User: The target is an OmpR/PhoB-type domain-containing protein from Frankiaceae.

Target sequence: MHLDRASWEARADGRRLDLTYLEFEVLDFLVRSPGRVHSRAVLLRDVWGNQGEGGPVPGERSVDVLITRLRNKIGPGRRHEIETVRRVGYRYRPAEAAAQR

Starting nanobody, numbered sequentially rather than by an antibody scheme: QVQLVESGGGLVQAGGSLRLSCTASGRTSSIYLMAWFRQAPGKERDRVSAIGVRKGDTWYHDSVKGRFTISRDNAKNTVYLQMNSLKPEDTAVYYCAALGEDYTLRADNYQYWGQGTQVTVSS

Predicted starting complex, target first:
Amino acid sequence: MHLDRASWEARADGRRLDLTYLEFEVLDFLVRSPGRVHSRAVLLRDVWGNQGEGGPVPGERSVDVLITRLRNKIGPGRRHEIETVRRVGYRYRPAEAAAQR
Amino acid sequence: QVQLVESGGGLVQAGGSLRLSCTASGRTSSIYLMAWFRQAPGKERDRVSAIGVRKGDTWYHDSVKGRFTISRDNAKNTVYLQMNSLKPEDTAVYYCAALGEDYTLRADNYQYWGQGTQVTVSS
Repeated sequence: MHLDRASWEARADGRRLDLTYLEFEVLDFLVRSPGRVHSRAVLLRDVWGNQGEGGPVPGERSVDVLITRLRNKIGPGRRHEIETVRRVGYRYRPAEAAAQR
Repeated sequence: QVQLVESGGGLVQAGGSLRLSCTASGRTSSIYLMAWFRQAPGKERDRVSAIGVRKGDTWYHDSVKGRFTISRDNAKNTVYLQMNSLKPEDTAVYYCAALGEDYTLRADNYQYWGQGTQVTVSS
């Protein structure tokens, strides 16, 4: 995974991913701390952030929906790099790091 | 379902400044990114600057870096474009645009558009 925040561009194996703003921000958040598990509440707090006054506050299922969309866009070759940790949250675990042993 | 209204355009001498405003109304909670585009006569419409309405992260086209500043006031659902050191080549109709949750970040994929405001820079 390669991300460029200055352009909001993400690539997997040189291929550009066609992400929404929140999909990019979640991916960037996870990739920055590989192996660290982030709860749905942490993702809502630190990625969704403050929506401004009068806006609805998204529930934790919004995180699950977004992760599913993100996995589908990453594709079958890499979708497993975004892991669900049951009852805890989500993490990024690059396959390349495991292969270098 | 989202209305965008621009203001602040006008005539200014080269080297001068203008501040554009864009106010969003309607179902604004679905908007995650707001941007300014411009279109000069005979040219394609180009993105000038954009801002993430939640985190305030910004993007600038190279031609305006250091001269233009985008900012936001989420309480008023308003973004601003401060344009300093204006040049004749900045002359264009400036459009506010917005991108919702289900739309990708491509420059040609913005969902909502204002009617435009004319900026004319003369010497």

Model: Every structure and binding outcome here is a computed prediction, not a measurement.

User: The first round edits the binder with Asp57Val in CDR2 and Leu105Trp in CDR3. What happens?

Model: The pair is a predicted loss, with no reliable placement on the target. Originally, Asp57 forms a salt bridge with target Arg5 and hydrogen-bonds to target Trp8 and Tyr21, while Leu105 nestles among target Trp8, Thr20, Tyr21 and Phe24. Valine cannot make those polar bonds, and tryptophan may be too bulky. The starting design remains the baseline.

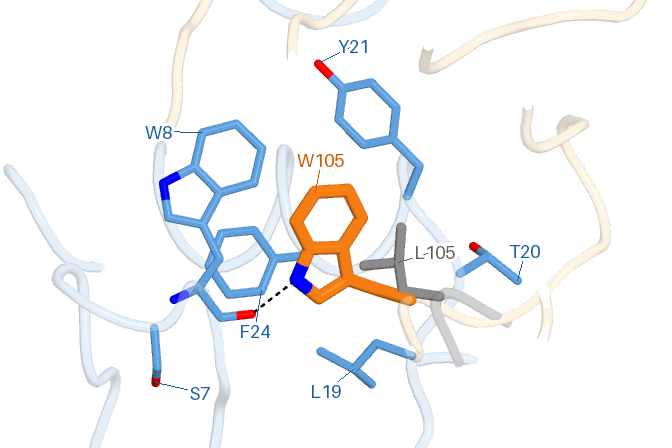
Leu105Trp near target Trp8, Tyr21 and Phe24, with the old side chain gray, the new one orange and target residues blue. The close-ups each come from a single predicted structure, whose polar contacts are dashed; only those that persist from model to model count as bonds in the text.

User: What about Tyr32Phe in CDR1, Val53Thr in CDR2 and Tyr103Leu in CDR3?

Model: These are predicted to be tolerated, leaving the baseline unchanged. Phe32 still rests against target Tyr21 and Leu22, suggesting the hydroxyl is dispensable. Binder positions 53 and 103 have little or no contact either way. Binder Asp102 loses its salt bridge to target Arg69 without an evident net cost.

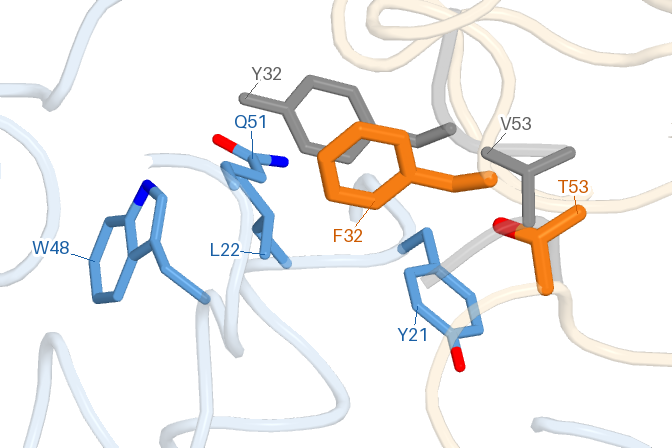
Tyr32Phe and Val53Thr with target Tyr21, Leu22 and Trp48.

User: And Ala50Phe, Lys55Arg and Asp57Gly, all in CDR2?

Model: Together they give a predicted gain and become the baseline. Phe50 meets target Trp8, as alanine did. Arg55 keeps lysine's salt bridge to target Glu25 and adds contact with target Val47 and a hydrogen bond to the target's Asp46 backbone. Gly57 gives up aspartate's bonds but removes a negative charge near target Glu25. That relief may help, though no edit is isolated.

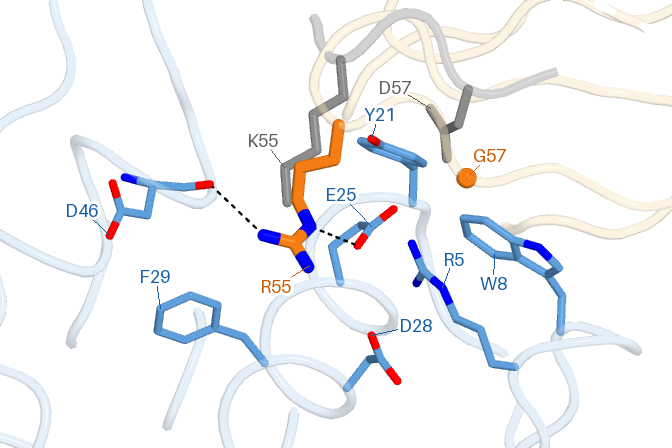
Lys55Arg and Asp57Gly with target Arg5, Trp8, Glu25 and Asp46.

User: How do Ser29His in CDR1, Trp59Leu beside CDR2 and Asp102Gln in CDR3 fare?

Model: The prediction is neutral, so the baseline stays. His29 reaches target Gly55 and Pro56, where serine had no lasting contact. Leu59 covers target Ser7 and Trp8 as tryptophan did, and binder position 102 remains peripheral.

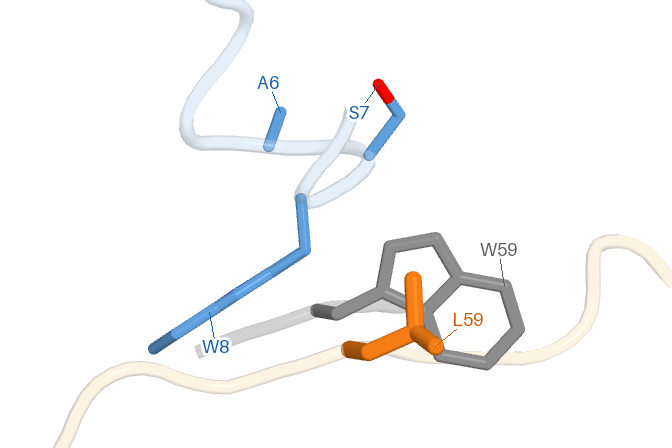
Trp59Leu beside target Ala6, Ser7 and Trp8.

User: What do Tyr32Lys, Gly57Ala and Leu105Met do?

Model: They are predicted to be damaging and are dropped. Lys32 only grazes the target, giving up tyrosine's packing against target Tyr21 and Leu22, a plausible cost on this greasy surface. Ala57 makes only glancing contacts, while Met105 keeps leucine's backbone hydrogen bond to target Leu19 and adds contact with target Trp8 and Phe24.

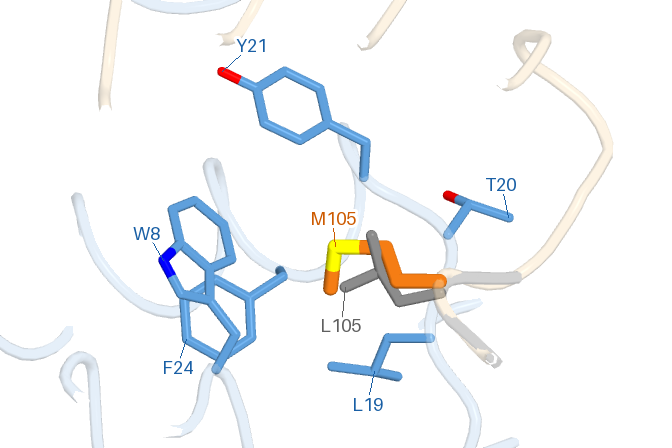
Leu105Met among target Trp8, Leu19, Tyr21 and Phe24.

User: What comes of Arg55Met with Thr104Gln in CDR3?

Model: A predicted loss, so neither is kept. Met55 still touches target Glu25 but has no charge to pair with it. Gln104 loses threonine's hydrogen bond to target Asp18 and its contact with target Leu19. Either could contribute.

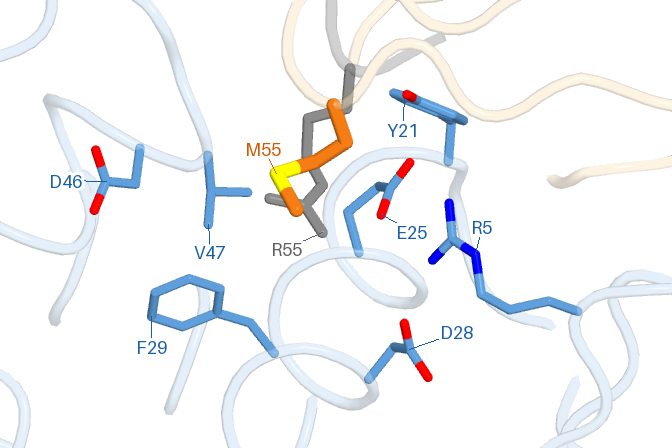
Arg55Met near target Glu25, Asp46 and Val47.

User: And Arg54Lys alone, in CDR2?

Model: It is predicted to be tolerated, without displacing the baseline. Arginine only skims the target here. Lysine leans on target Trp48 and hydrogen-bonds to target Gln51, but these contacts bring no clear advantage.

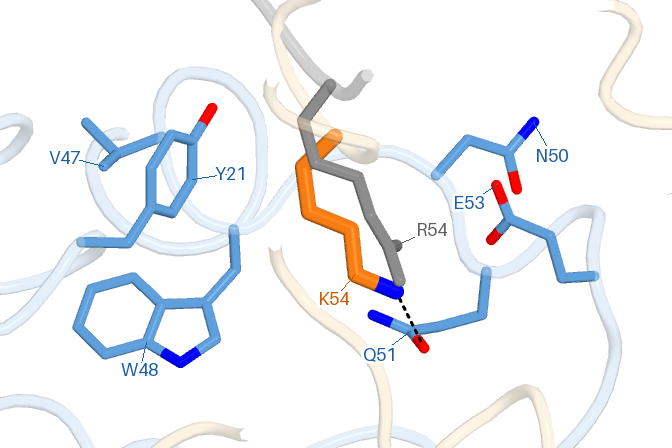
Arg54Lys near target Trp48 and Gln51.

User: What about Thr104Val alone?

Model: This edit is predicted to be damaging and is set aside. Valine has nearly threonine's shape and still lies against target Asp18 and Leu19, but it cannot hydrogen-bond to the aspartate. That points to the threonine hydroxyl as the useful feature.

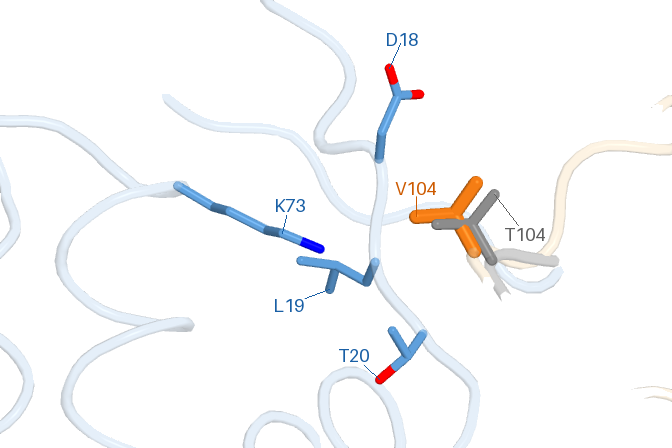
Thr104Val beside target Asp18 and Leu19.

User: What does Leu99Asn do, at the start of CDR3?

Model: It brings a large predicted gain and joins the baseline. Neither side chain has a lasting target contact, so direct interactions do not explain this. Over in CDR1, binder Thr28 gains hydrogen bonds to the target's Glu53 backbone, and binder Ser29 settles against target Gly52. The effect may be indirect, through how the loops sit.

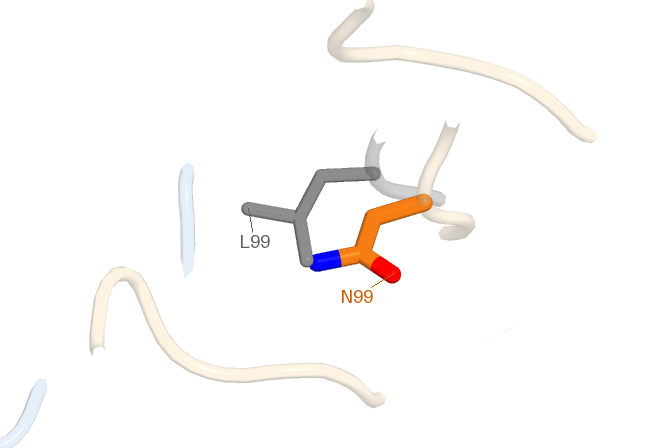
Leu99Asn, with no target residue close enough to be drawn.

User: How about Thr58Asp in CDR2 with Thr104Gly?

Model: The predicted loss is large, and the baseline stands. Asp58 retains the backbone hydrogen bond to target Trp8. Gly104, however, loses both the hydrogen bond to target Asp18 and the close packing there, consistent with the valine result, although Asp58 may contribute too.

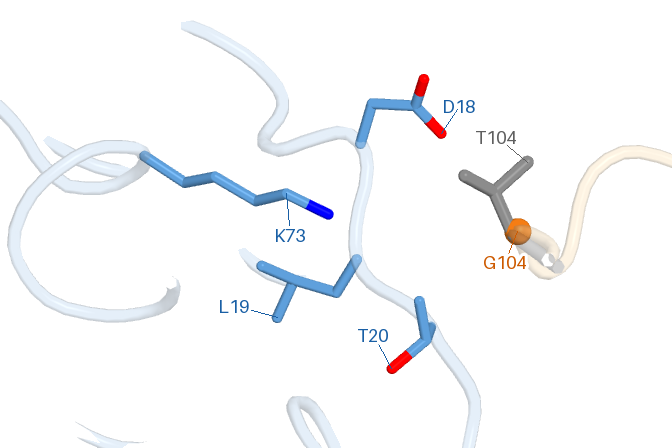
Thr104Gly near target Asp18, Leu19 and Thr20.

User: And Tyr32Lys with Leu105Tyr and Arg106Glu in CDR3?

Model: They are predicted to be severely damaging and are discarded. No trustworthy complex emerges, so the new contacts are unknown. The edits replace Tyr32 and Leu105, which both lie against target Tyr21, and could bring a negative charge near target Asp18, which Arg106 brushes.

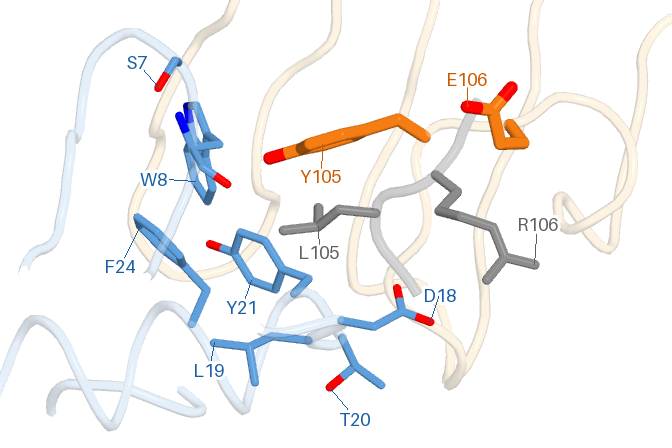
Leu105Tyr and Arg106Glu laid onto the earlier design's pose, with target Asp18, Tyr21 and Phe24.

User: What happens with Gln111Glu, late in CDR3?

Model: No real change is predicted, and the baseline keeps glutamine. Neither residue engages the target consistently. Binder Arg55 loses its hydrogen bond to the target's Asp46 backbone, which suggests that bond is expendable.

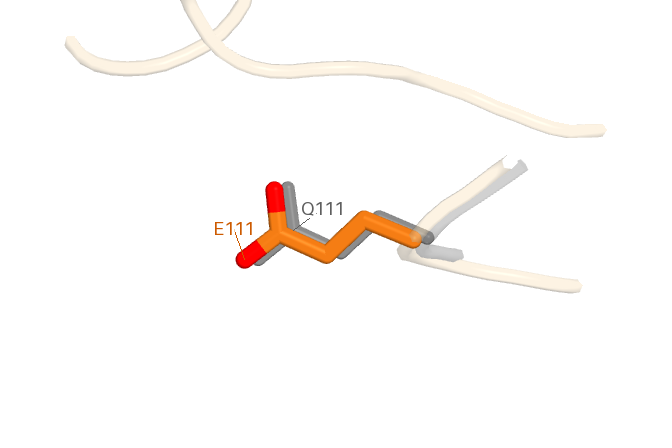
Gln111Glu, with no target residue within drawing range.

User: What of Arg55Asn and Leu105Met, plus Glu101Asn in CDR3?

Model: This set is a predicted loss and goes no further. Asn55 hydrogen-bonds to target Tyr21 and the target's Val47 backbone but forfeits the salt bridge to target Glu25. Asn101 moves against target Leu22, and Met105 adds target Trp8 to leucine's contacts. Binder Thr28 also releases target Glu53, so there are several possible causes.

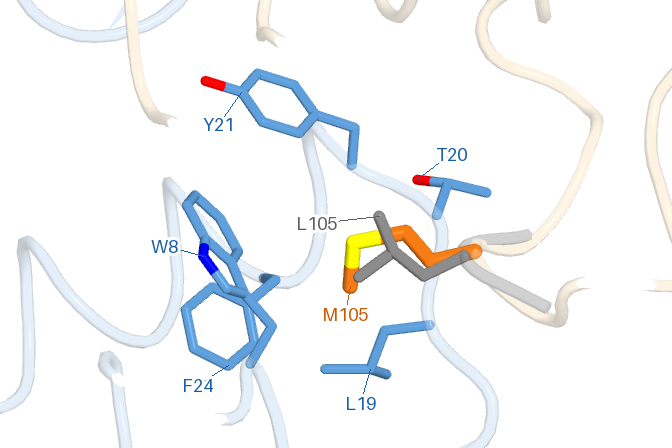
Leu105Met with target Trp8, Thr20, Tyr21 and Phe24.

User: How does CDR1 take Ser29Ala, Tyr32Val and Leu33Asn?

Model: A large loss is predicted, so the baseline holds. Ala29 loses serine's hydrogen bonds to the target backbone at Glu53 and Gly55, and binder Thr28 lets go too. The smaller Val32 no longer reaches target Trp48, while Asn33 puts a polar group where leucine met target Tyr21. CDR1 seems to lose much of its grip.

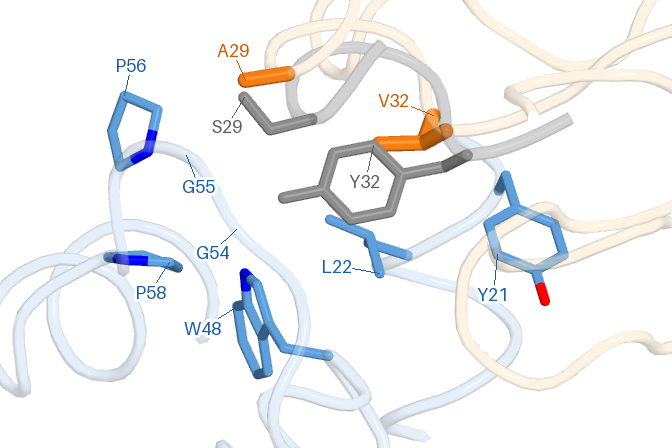
Ser29Ala and Tyr32Val with target Tyr21, Leu22, Trp48 and Gly55.

User: And Phe50Ala and Gly52Ser in CDR2, with Tyr103Leu?

Model: These are predicted to be strongly damaging and are not adopted. Ala50 still touches target Trp8, though with less surface to offer, and Leu103 remains marginal. Ser52 gains a hydrogen bond to target Tyr21, but binder Tyr32 and Arg54 both lose target Trp48. A side chain replacing that glycine may shift the fit, though the contacts leave the cause open.

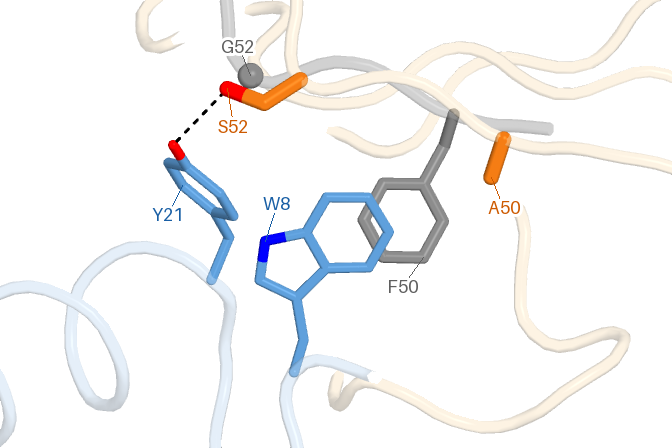
Gly52Ser and Phe50Ala beside target Trp8 and Tyr21.

User: What about Leu33Ile, Gly52Arg and Arg55Asn?

Model: They amount to a large predicted loss, with no dependable binding position, and are dropped. Binder Leu33 and Gly52 both sit by target Tyr21, where arginine may find too little room. Asparagine also removes the charge that paired with target Glu25.

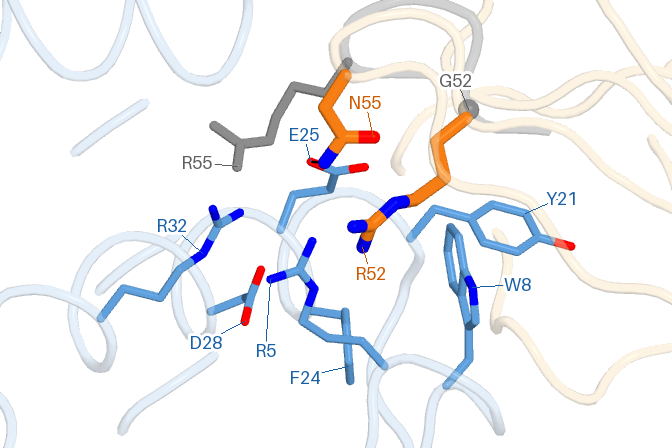
Arg55Asn and Gly52Arg with target Trp8, Tyr21 and Glu25.

User: How do Arg54Ser and Gly57Arg fare?

Model: The pair is predicted to be advantageous and becomes the baseline. Ser54 keeps arginine's contact with target Trp48 and hydrogen-bonds to target Tyr21 and the target's Val47 backbone. Where glycine offered little, Arg57 lies against target Trp8 and forms salt bridges with target Glu25 and Asp28. Positive charge appears to suit this acidic patch despite nearby target Arg5 and Arg32, though the edits' shares cannot be separated.

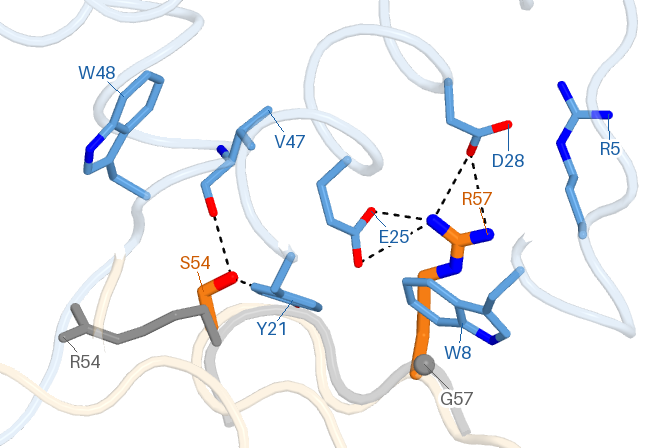
Arg54Ser and Gly57Arg with target Trp8, Tyr21, Glu25, Asp28 and Trp48.

User: And Thr58Val with Thr104Ile?

Model: The result is a predicted loss, leaving the baseline in place. Val58 preserves the backbone hydrogen bond to target Trp8. Ile104 finds target Tyr21 and the target's Leu19 backbone, but like the other replacements for this threonine, it lacks the hydrogen bond to target Asp18.

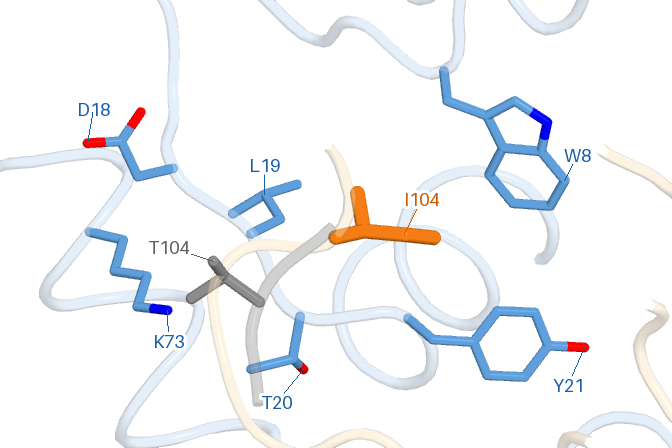
Thr104Ile near target Asp18, Leu19 and Tyr21.

User: What do Arg55Tyr and Arg57Tyr do?

Model: They are predicted to be heavily damaging and are not kept. Tyr55 meets target Asp46 and Val47, and Tyr57 meets target Arg5, Trp8 and Glu25. The salt bridges to target Glu25 and Asp28 vanish, as do binder Thr28's bonds to target Glu53. Aromatic packing seems a poor substitute for charge here.

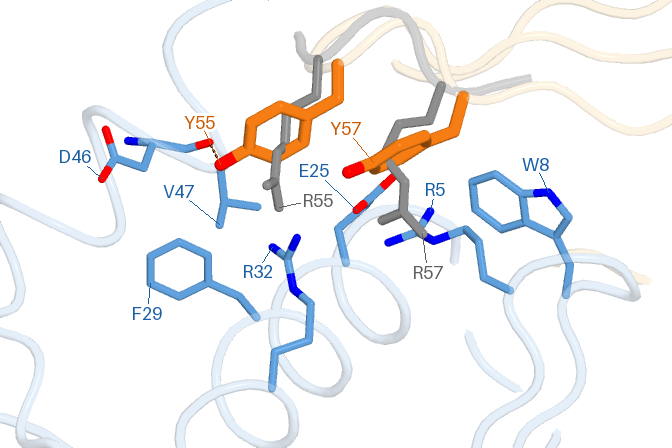
Arg55Tyr and Arg57Tyr with target Arg5, Trp8, Glu25 and Val47.

User: Which design is best overall?

Model: The baseline carrying Ala50Phe, Arg54Ser, Lys55Arg, Asp57Arg and Leu99Asn, a large predicted gain over the start with a confidently modeled interface.

Its sequence is: QVQLVESGGGLVQAGGSLRLSCTASGRTSSIYLMAWFRQAPGKERDRVSFIGVSRGRTWYHDSVKGRFTISRDNAKNTVYLQMNSLKPEDTAVYYCAANGEDYTLRADNYQYWGQGTQVTVSS

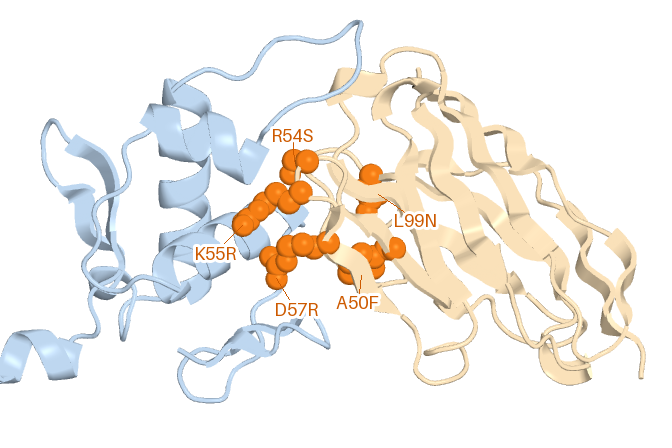
The final complex, with the target pale blue, the binder pale orange and side chains that differ from the start as orange spheres.

User: What does this target want from a binder?

Model: The predictions favor arginines at binder positions 55 and 57, facing target Glu25 and Asp28, and threonine at 104, whose hydroxyl reaches target Asp18. Around target Trp8, Tyr21 and Phe24, they favor hydrophobic packing from an aromatic ring at binder position 32, leucines at 33 and 105, and phenylalanine at 50. Small polar side chains suit binder positions 28, 29 and 54, hydrogen-bonding to the target backbone, while asparagine at 99 appears to help indirectly.

They disfavor losing the hydroxyl at binder position 104. With less certainty, because these edits come in groups, they also argue against a neutral residue at 55, lysine or valine at 32, large aromatics at 105, and replacing the binder's Gly52.